Nanobody design against the adapter protein ClpS

The target was the ATP-dependent Clp protease adapter protein ClpS from Candidatus Nitrosoglobus terrae.

Target sequence: MGWLMGKLYPDEGNKDIFAIGVAKPKIKPPSMYKVVMLNDDYTPMEFVVKILQTFFAMNLEQATRIMWQVHIEGQGICGVFTYEIAETKMAQVNEYSVNNQHPLKCILEKA

Starting nanobody, numbered sequentially along the chain: QVQLQESGGGLVQPGGSLRLSCAASGTLLSEKFVGWYRQAPGKERELVASIMPDNIALYAESVEGRFTISRDNVKNTLYLQMNSLKPEDTAMYYCRDFFSVSWGQGTQVTVSS

In silico complex, binder last:
Amino acid sequence: MGWLMGKLYPDEGNKDIFAIGVAKPKIKPPSMYKVVMLNDDYTPMEFVVKILQTFFAMNLEQATRIMWQVHIEGQGICGVFTYEIAETKMAQVNEYSVNNQHPLKCILEKA
Amino acid sequence: QVQLQESGGGLVQPGGSLRLSCAASGTLLSEKFVGWYRQAPGKERELVASIMPDNIALYAESVEGRFTISRDNVKNTLYLQMNSLKPEDTAMYYCRDFFSVSWGQGTQVTVSS
Repeated sequence: MGWLMGKLYPDEGNKDIFAIGVAKPKIKPPSMYKVVMLNDDYTPMEFVVKILQTFFAMNLEQATRIMWQVHIEGQGICGVFTYEIAETKMAQVNEYSVNNQHPLKCILEKA
Repeated sequence: QVQLQESGGGLVQPGGSLRLSCAASGTLLSEKFVGWYRQAPGKERELVASIMPDNIALYAESVEGRFTISRDNVKNTLYLQMNSLKPEDTAMYYCRDFFSVSWGQGTQVTVSS
């Protein structure tokens, strides 16, 4: 019994009724990704707050809490999205930071 | 016991200015992350300006360039200078330690013709 099928999915495998001999695909929720901001010693706190407000639609209180978390804990979660949206958000932040000559970076982590 | 007392609100015409004050006792504002919040009728309270112990000031986009937060450490008083006021700035204004959960009575700002 080296592997188990079916227990990892909402439905049992190929038991649906649509076509004998052809499995109807099961639609799974898309995998979600965290956009994680990383601390550095050079990016001004005001810039971090501006980024969070601009690219993650945070109000001042939310942006300030995440900025503080990044500063104290070394990183903070900016949001959770599908892969394509998370990648876009990460790219926007990283490009904007480079264009403003700051080392601020985001990375993706699977949620 | 820590007490924060807001004052300086009032009625003002669009384009006008007001300065709000927040007098503190039982704590030193120079050591706190403090800010100004506002609540308009039917809206949630929002942080509009904050100042850190090292004097870094942070602003909501809706007020940036018009509002200035400052602190007088001798008087232990937080200020909010509000310029170019708009009807949308009408709200009850509160000062508060960023990490606190308690609220004062606030001071009303009304911007109308």

All structures and effects described here came from computational prediction, and none was confirmed by experiment.

The first design combined p.Met52Glu, p.Ile56Asn, p.Ala57Asn and p.Leu58Lys, and predicted binding worsened relative to the starting nanobody, which remained the incumbent, or best design so far. In the binder's CDR2 loop, Met52 had rested against target Met45 and Trp68, Ile56 against Glu46, and Leu58 against Glu46 and Val49, while Ala57 only grazed Glu46. The variant could not be placed reliably. Making this greasy surface polar plausibly cost packing, but no single edit could be blamed.

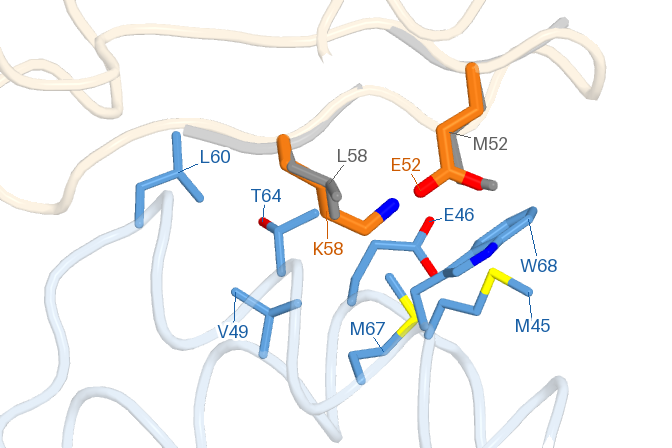
Edits p.Leu58Lys and p.Met52Glu overlaid on the earlier pose, with old side chains gray, new ones orange and target residues, including Met45, Glu46, Val49 and Trp68, blue. Each close-up shows one of several predicted models, with close polar atoms joined by dashes; some don't hold up in repeat predictions, and the text doesn't count them.

The binder bearing p.Ala57Arg, p.Leu58Gln, p.Tyr59Val and p.Phe99Leu was predicted to stick less well than the incumbent. Binder Tyr59 had only brushed target Gln53 and Leu60, but Phe99, in CDR3, had lain against target Trp68. No dependable pose emerged. Losing that aromatic pairing or the nonpolar side chain at binder position 58 could have been responsible.

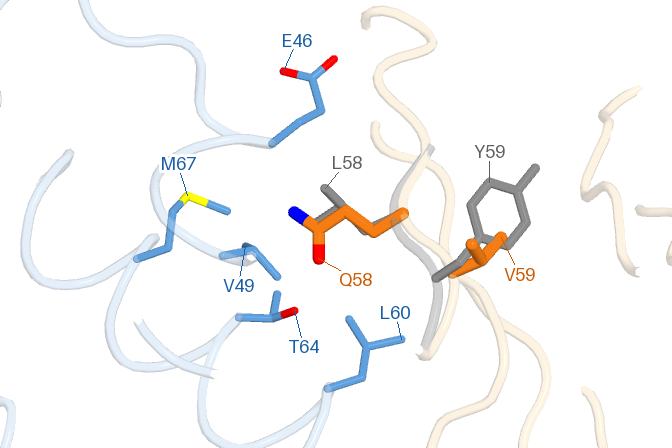
Edits p.Leu58Gln and p.Tyr59Val on the earlier pose, near target Glu46, Val49 and Leu60.

On its own, p.Leu58Arg left the nanobody a weaker predicted binder, with an uncertain placement. Arginine might seem a natural partner for target Glu46, but the leucine had also touched target Val49. A compact hydrocarbon side chain probably suited that helical surface better than a long, charged one.

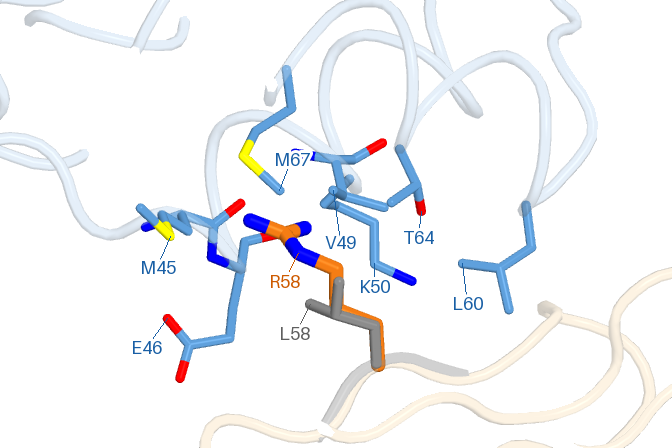
Edit p.Leu58Arg on the earlier pose, near target Glu46, Val49 and Lys50.

Next came p.Val101Ser, and this design was predicted to bind more strongly than the incumbent. Neither valine nor serine at this CDR3 position touched the target consistently, so the contacts did not explain the gain. The design became the incumbent, and Ser101 was carried forward.

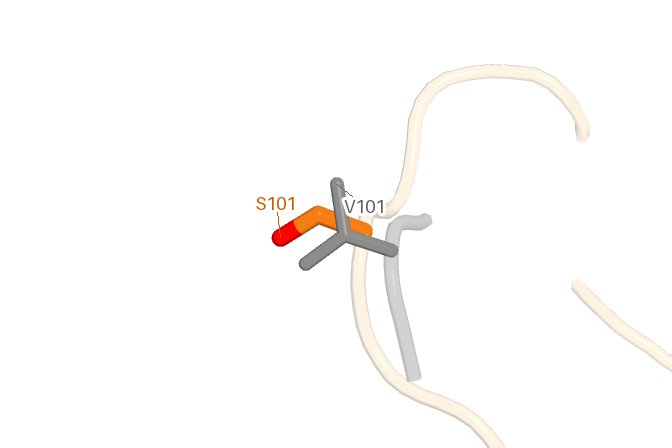
Edit p.Val101Ser, with no target residue close enough to be drawn.

Once p.Phe98Leu was introduced, binding was expected to decrease sharply relative to the new incumbent. Binder Phe98, in CDR3, had lain across target Glu61, Thr64 and Arg65, and the leucine variant found no convincing pose. With the surrounding binder residues as they were, the broad ring may have been needed to span that stretch of helix.

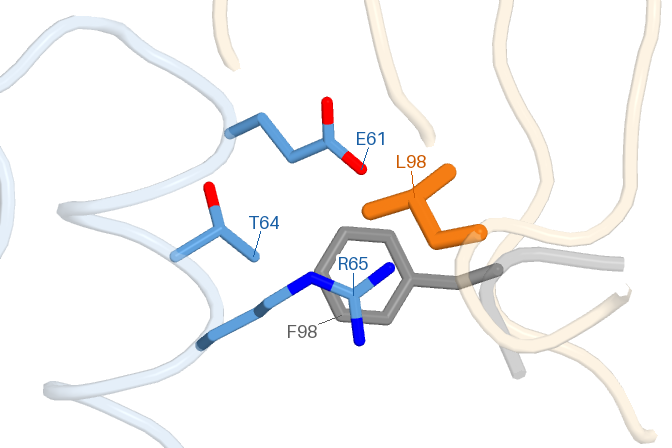
Edit p.Phe98Leu beside target Glu61, Thr64 and Arg65.

With p.Phe99Tyr in place, predicted binding was much weaker than for the incumbent. The contact between binder Phe99 and target Trp68 gave way to an unresolved arrangement. Tyrosine adds only a hydroxyl, so the site perhaps lacked room for that group or a partner to hydrogen-bond with it.

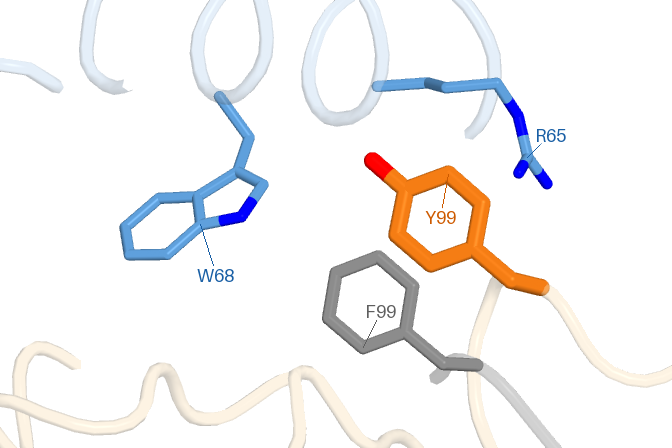
Edit p.Phe99Tyr beside target Arg65 and Trp68.

The next edits were p.Phe33Val, p.Leu58Ile, p.Tyr59Glu and p.Phe98Tyr, and modelled binding worsened greatly. Binder Phe33, in CDR1, had leaned on target Thr64, which Phe98 also touched. Both neighbors of that threonine changed at once, along with part of CDR2, and the binder could no longer be positioned with confidence. The individual effects could not be separated.

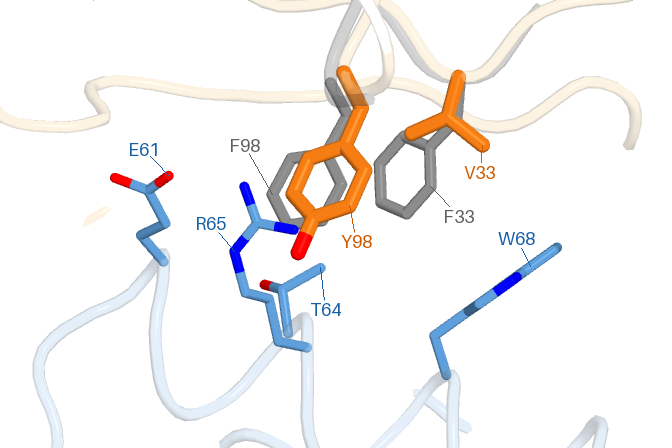
Edits p.Phe98Tyr and p.Phe33Val on the earlier pose, near target Glu61, Thr64, Arg65 and Trp68.

The binder bearing p.Leu58Tyr was predicted to stick far less well than the incumbent. No trustworthy pose replaced the one in which leucine met target Glu46 and Val49. Both arginine and tyrosine had now fared poorly as single edits here, suggesting that the space did not welcome larger side chains with polar ends.

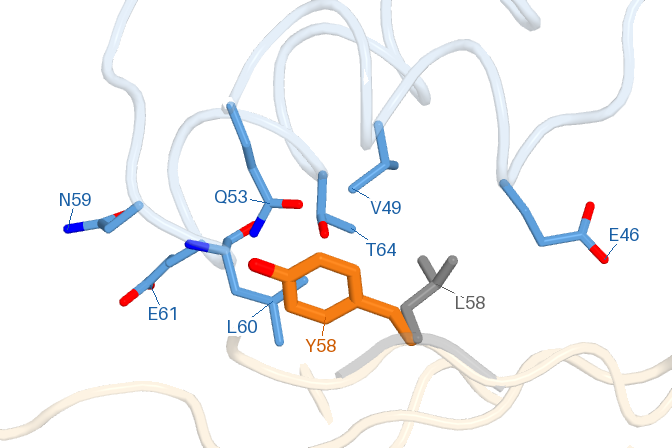
Edit p.Leu58Tyr on the earlier pose, near target Glu46, Val49 and Leu60.

The edit p.Phe33Trp left the nanobody about equally good in predicted binding. Tryptophan kept the contact with target Thr64 and extended to Met67 and Trp68. The position evidently had room for a larger ring, but touching more of the target brought no clear benefit, and the incumbent kept Phe33.

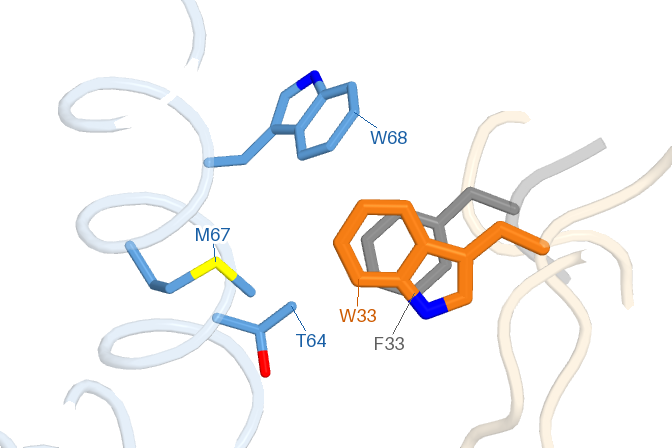
Edit p.Phe33Trp beside target Thr64, Met67 and Trp68.

When p.Ala57Lys was evaluated, the design was predicted to bind more strongly than the incumbent. Like the alanine before it, the CDR2 lysine made only glancing contact with target Glu46. A distant attraction between opposite charges was conceivable, but no salt bridge appeared, and the contacts left the gain unexplained. The design became the incumbent, carrying Lys57 and Ser101.

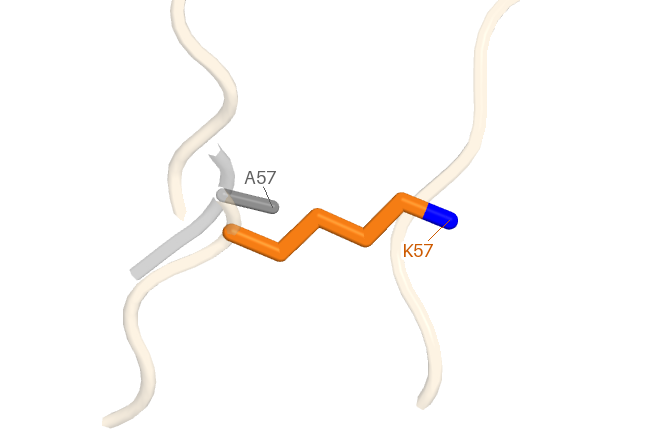
Edit p.Ala57Lys, with no target residue close enough to be drawn.

Once p.Phe33Gln, p.Met52Tyr, p.Leu58Phe and p.Tyr59Phe were combined, binding was expected to fall steeply, and the pose became uncertain. A polar amide replaced the ring beside target Thr64, while rigid rings replaced the methionine against target Met45 and Trp68 and the leucine against Glu46 and Val49. Crowding or poorer packing was plausible, though neither was isolated.

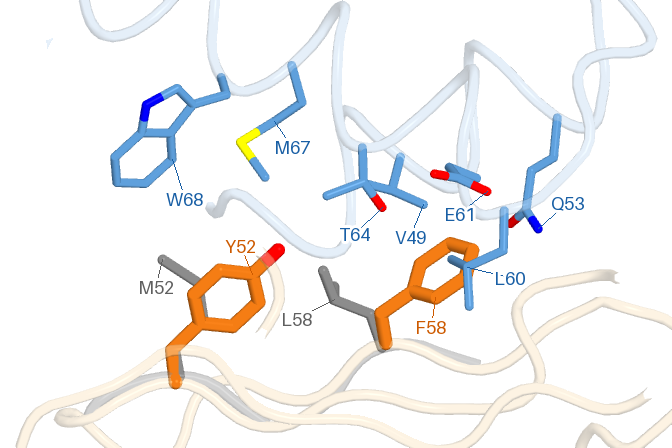
Edits p.Leu58Phe and p.Met52Tyr on the earlier pose, near target Val49, Leu60, Met67 and Trp68.

With p.Leu29Val, p.Lys57Ile, p.Phe98Leu and p.Ser101Gly in place, predicted binding was much weaker than for the incumbent, and no reliable placement was found. Binder Leu29, in CDR1, and Ser101 had made no lasting target contact. The earlier single edit suggested that losing the Phe98 ring might suffice, but this design also replaced both residues that had brought gains.

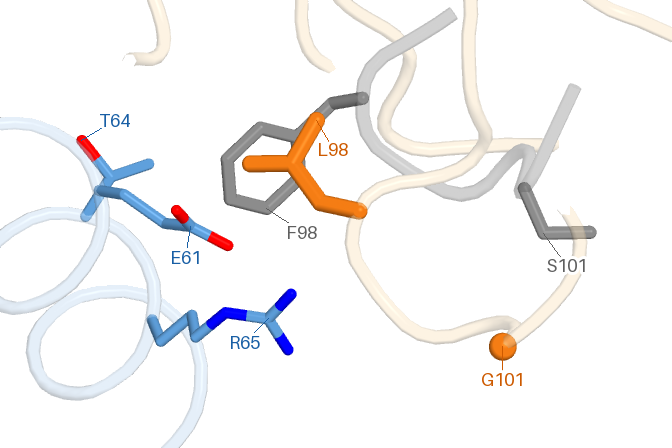
Edits p.Phe98Leu and p.Ser101Gly, shown with target Glu61, Thr64 and Arg65.

Another design joined p.Phe33Tyr, p.Met52Glu, p.Tyr59Asn and p.Phe99Leu, and computed binding worsened markedly. Binder Met52 and Phe99 had both touched target Trp68, and the variant settled into no clear pose. Putting a charge beside that tryptophan while removing its aromatic partner may have been costly, although the other edits could also have contributed.

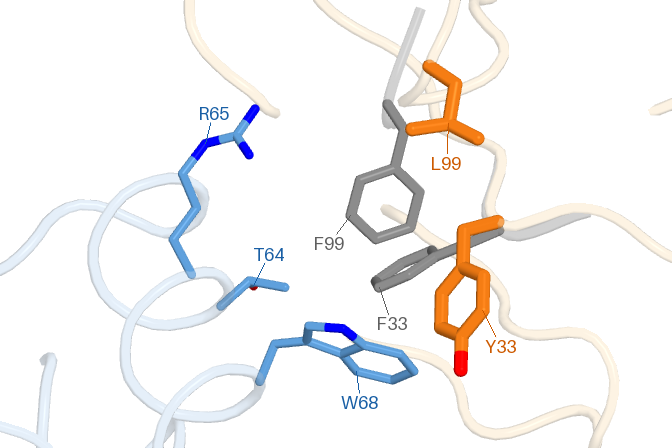
Edits p.Phe33Tyr and p.Phe99Leu on the earlier pose, near target Thr64, Arg65 and Trp68.

The binder bearing p.Ile56Ser was predicted to stick less well than the incumbent. Isoleucine had nestled against target Glu46, whereas the shorter serine scarcely reached it. In this pose, shrinking the CDR2 side chain seemed to give up packing without supplying a replacement.

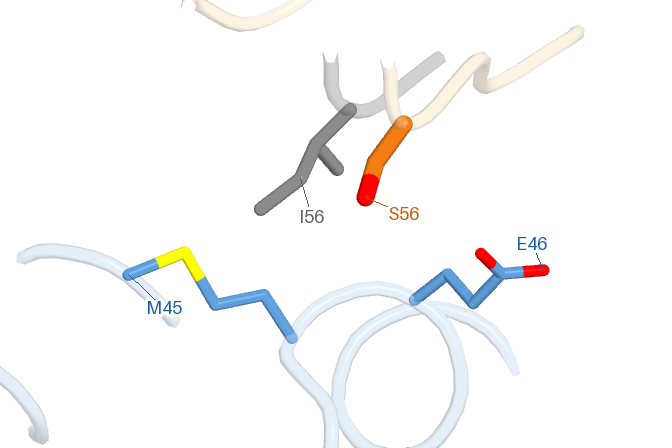
Edit p.Ile56Ser beside target Met45 and Glu46.

Applied to the incumbent that now carried Lys57, p.Phe98Leu left the nanobody a far weaker predicted binder. The pose in which the ring covered target Glu61, Thr64 and Arg65 again gave way to an uncertain one. The lysine in CDR2 had not made this edit tolerable.

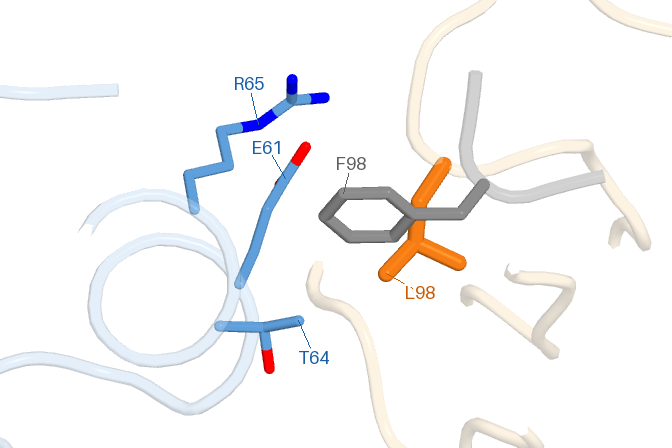
Edit p.Phe98Leu shown with target Glu61, Thr64 and Arg65.

Next, p.Phe98Arg was evaluated, and this design was predicted to bind far more weakly than the incumbent, without a credible pose. Arginine could in principle have paired with target Glu61. However, it replaced a nonpolar ring with a positive charge near target Arg65, which already lay close to binder Arg96, so repulsion and lost packing were both possible causes.

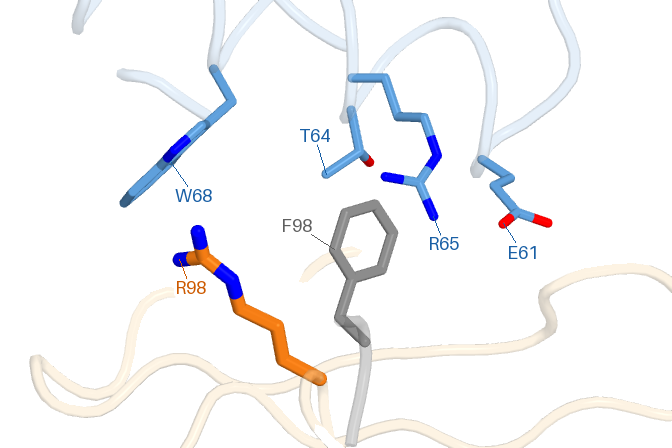
Edit p.Phe98Arg on the earlier pose, near target Glu61, Thr64 and Arg65.

Once p.Phe33Leu, p.Asn55Gly, p.Ile56Ser and p.Phe98Leu were combined, binding was expected to increase greatly relative to the incumbent. Binder Leu33 touched target Trp68 as well as Thr64, and Leu98 kept Thr64 and Arg65 but released Glu61. Binder Ser56 now lay against target Met45 instead of Glu46, while position 55, in CDR2, remained without a stable contact.

Unedited residues changed partners too. The binder's framework Tyr37 gained packing and a hydrogen bond with target Glu61, and binder Pro53 met target Trp68. Binder Leu58 lost target Val49, binder Ala60 lost target Leu60, and the binder's own Glu61 lost target Gln53. Together these changes suggested that the nanobody had reseated itself, perhaps because smaller side chains allowed a different fit. Both p.Ile56Ser and p.Phe98Leu had been unfavorable alone, and the other two edits were never tried singly, so the credit belonged to the combination. It became the incumbent.

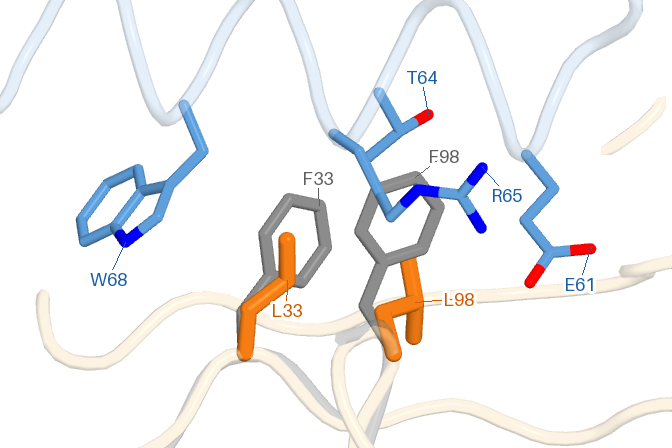
Edits p.Phe98Leu and p.Phe33Leu, with the old binder laid onto the new pose, near target Glu61, Thr64, Arg65 and Trp68.

With p.Leu28Ile in place, predicted binding was about the same as for the incumbent. Neither isomer at this CDR1 position made sustained contact with the target, consistent with the neutral result. The edit was not retained.

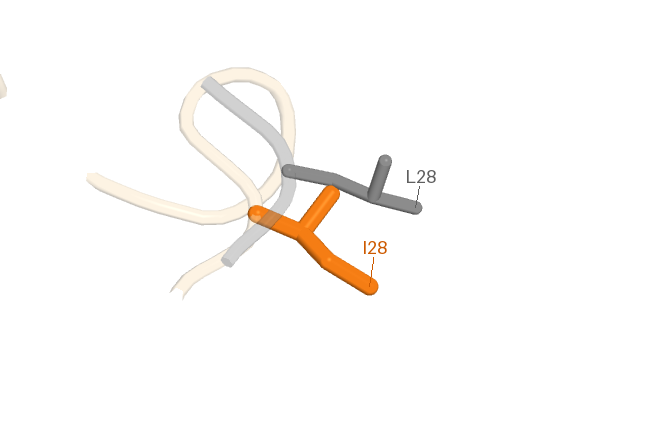
Edit p.Leu28Ile, with no target residue close enough to be drawn.

The best design overall carried p.Phe33Leu, p.Asn55Gly, p.Ile56Ser, p.Ala57Lys, p.Phe98Leu and p.Val101Ser. Its predicted binding was far better than that of the starting nanobody, and its modelled interface was moderately confident.

Final sequence: QVQLQESGGGLVQPGGSLRLSCAASGTLLSEKLVGWYRQAPGKERELVASIMPDGSKLYAESVEGRFTISRDNVKNTLYLQMNSLKPEDTAMYYCRDLFSSSWGQGTQVTVSS

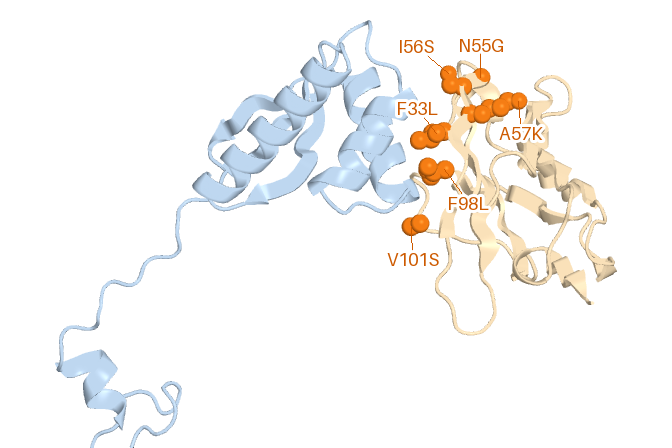
The whole final complex, with the target pale blue, the binder pale orange and the side chains that differ from the start as orange spheres.

The predictions favored largely nonpolar coverage of the target's helical surface around Thr64, Arg65 and Trp68. In the final model, binder Leu33, Met52, Pro53 and Phe99 surrounded target Trp68, with Phe99 also reaching Arg65 and Gln69, and binder Leu98 lay against Thr64 and Arg65. Binder Met52 and Ser56 covered target Met45, Leu58 met Glu46, and framework Leu47 met Leu60 and Glu61. Target Glu61 was the polar anchor, accepting a hydrogen bond from binder Tyr37 and forming a salt bridge with binder Arg96, although that arginine stayed near the like charge of target Arg65.

The predictions also favored lysine at binder position 57 and serine at 101, for reasons the contacts did not reveal. They argued against arginine or tyrosine at 58, arginine at 98 and tyrosine at 99, and gave no reward for enlarging 33 to tryptophan. Above all, they favored leucine at 98 and serine at 56 only when these came together with leucine at 33 and glycine at 55, so the side chain that suited this target depended on its neighbors in the binder.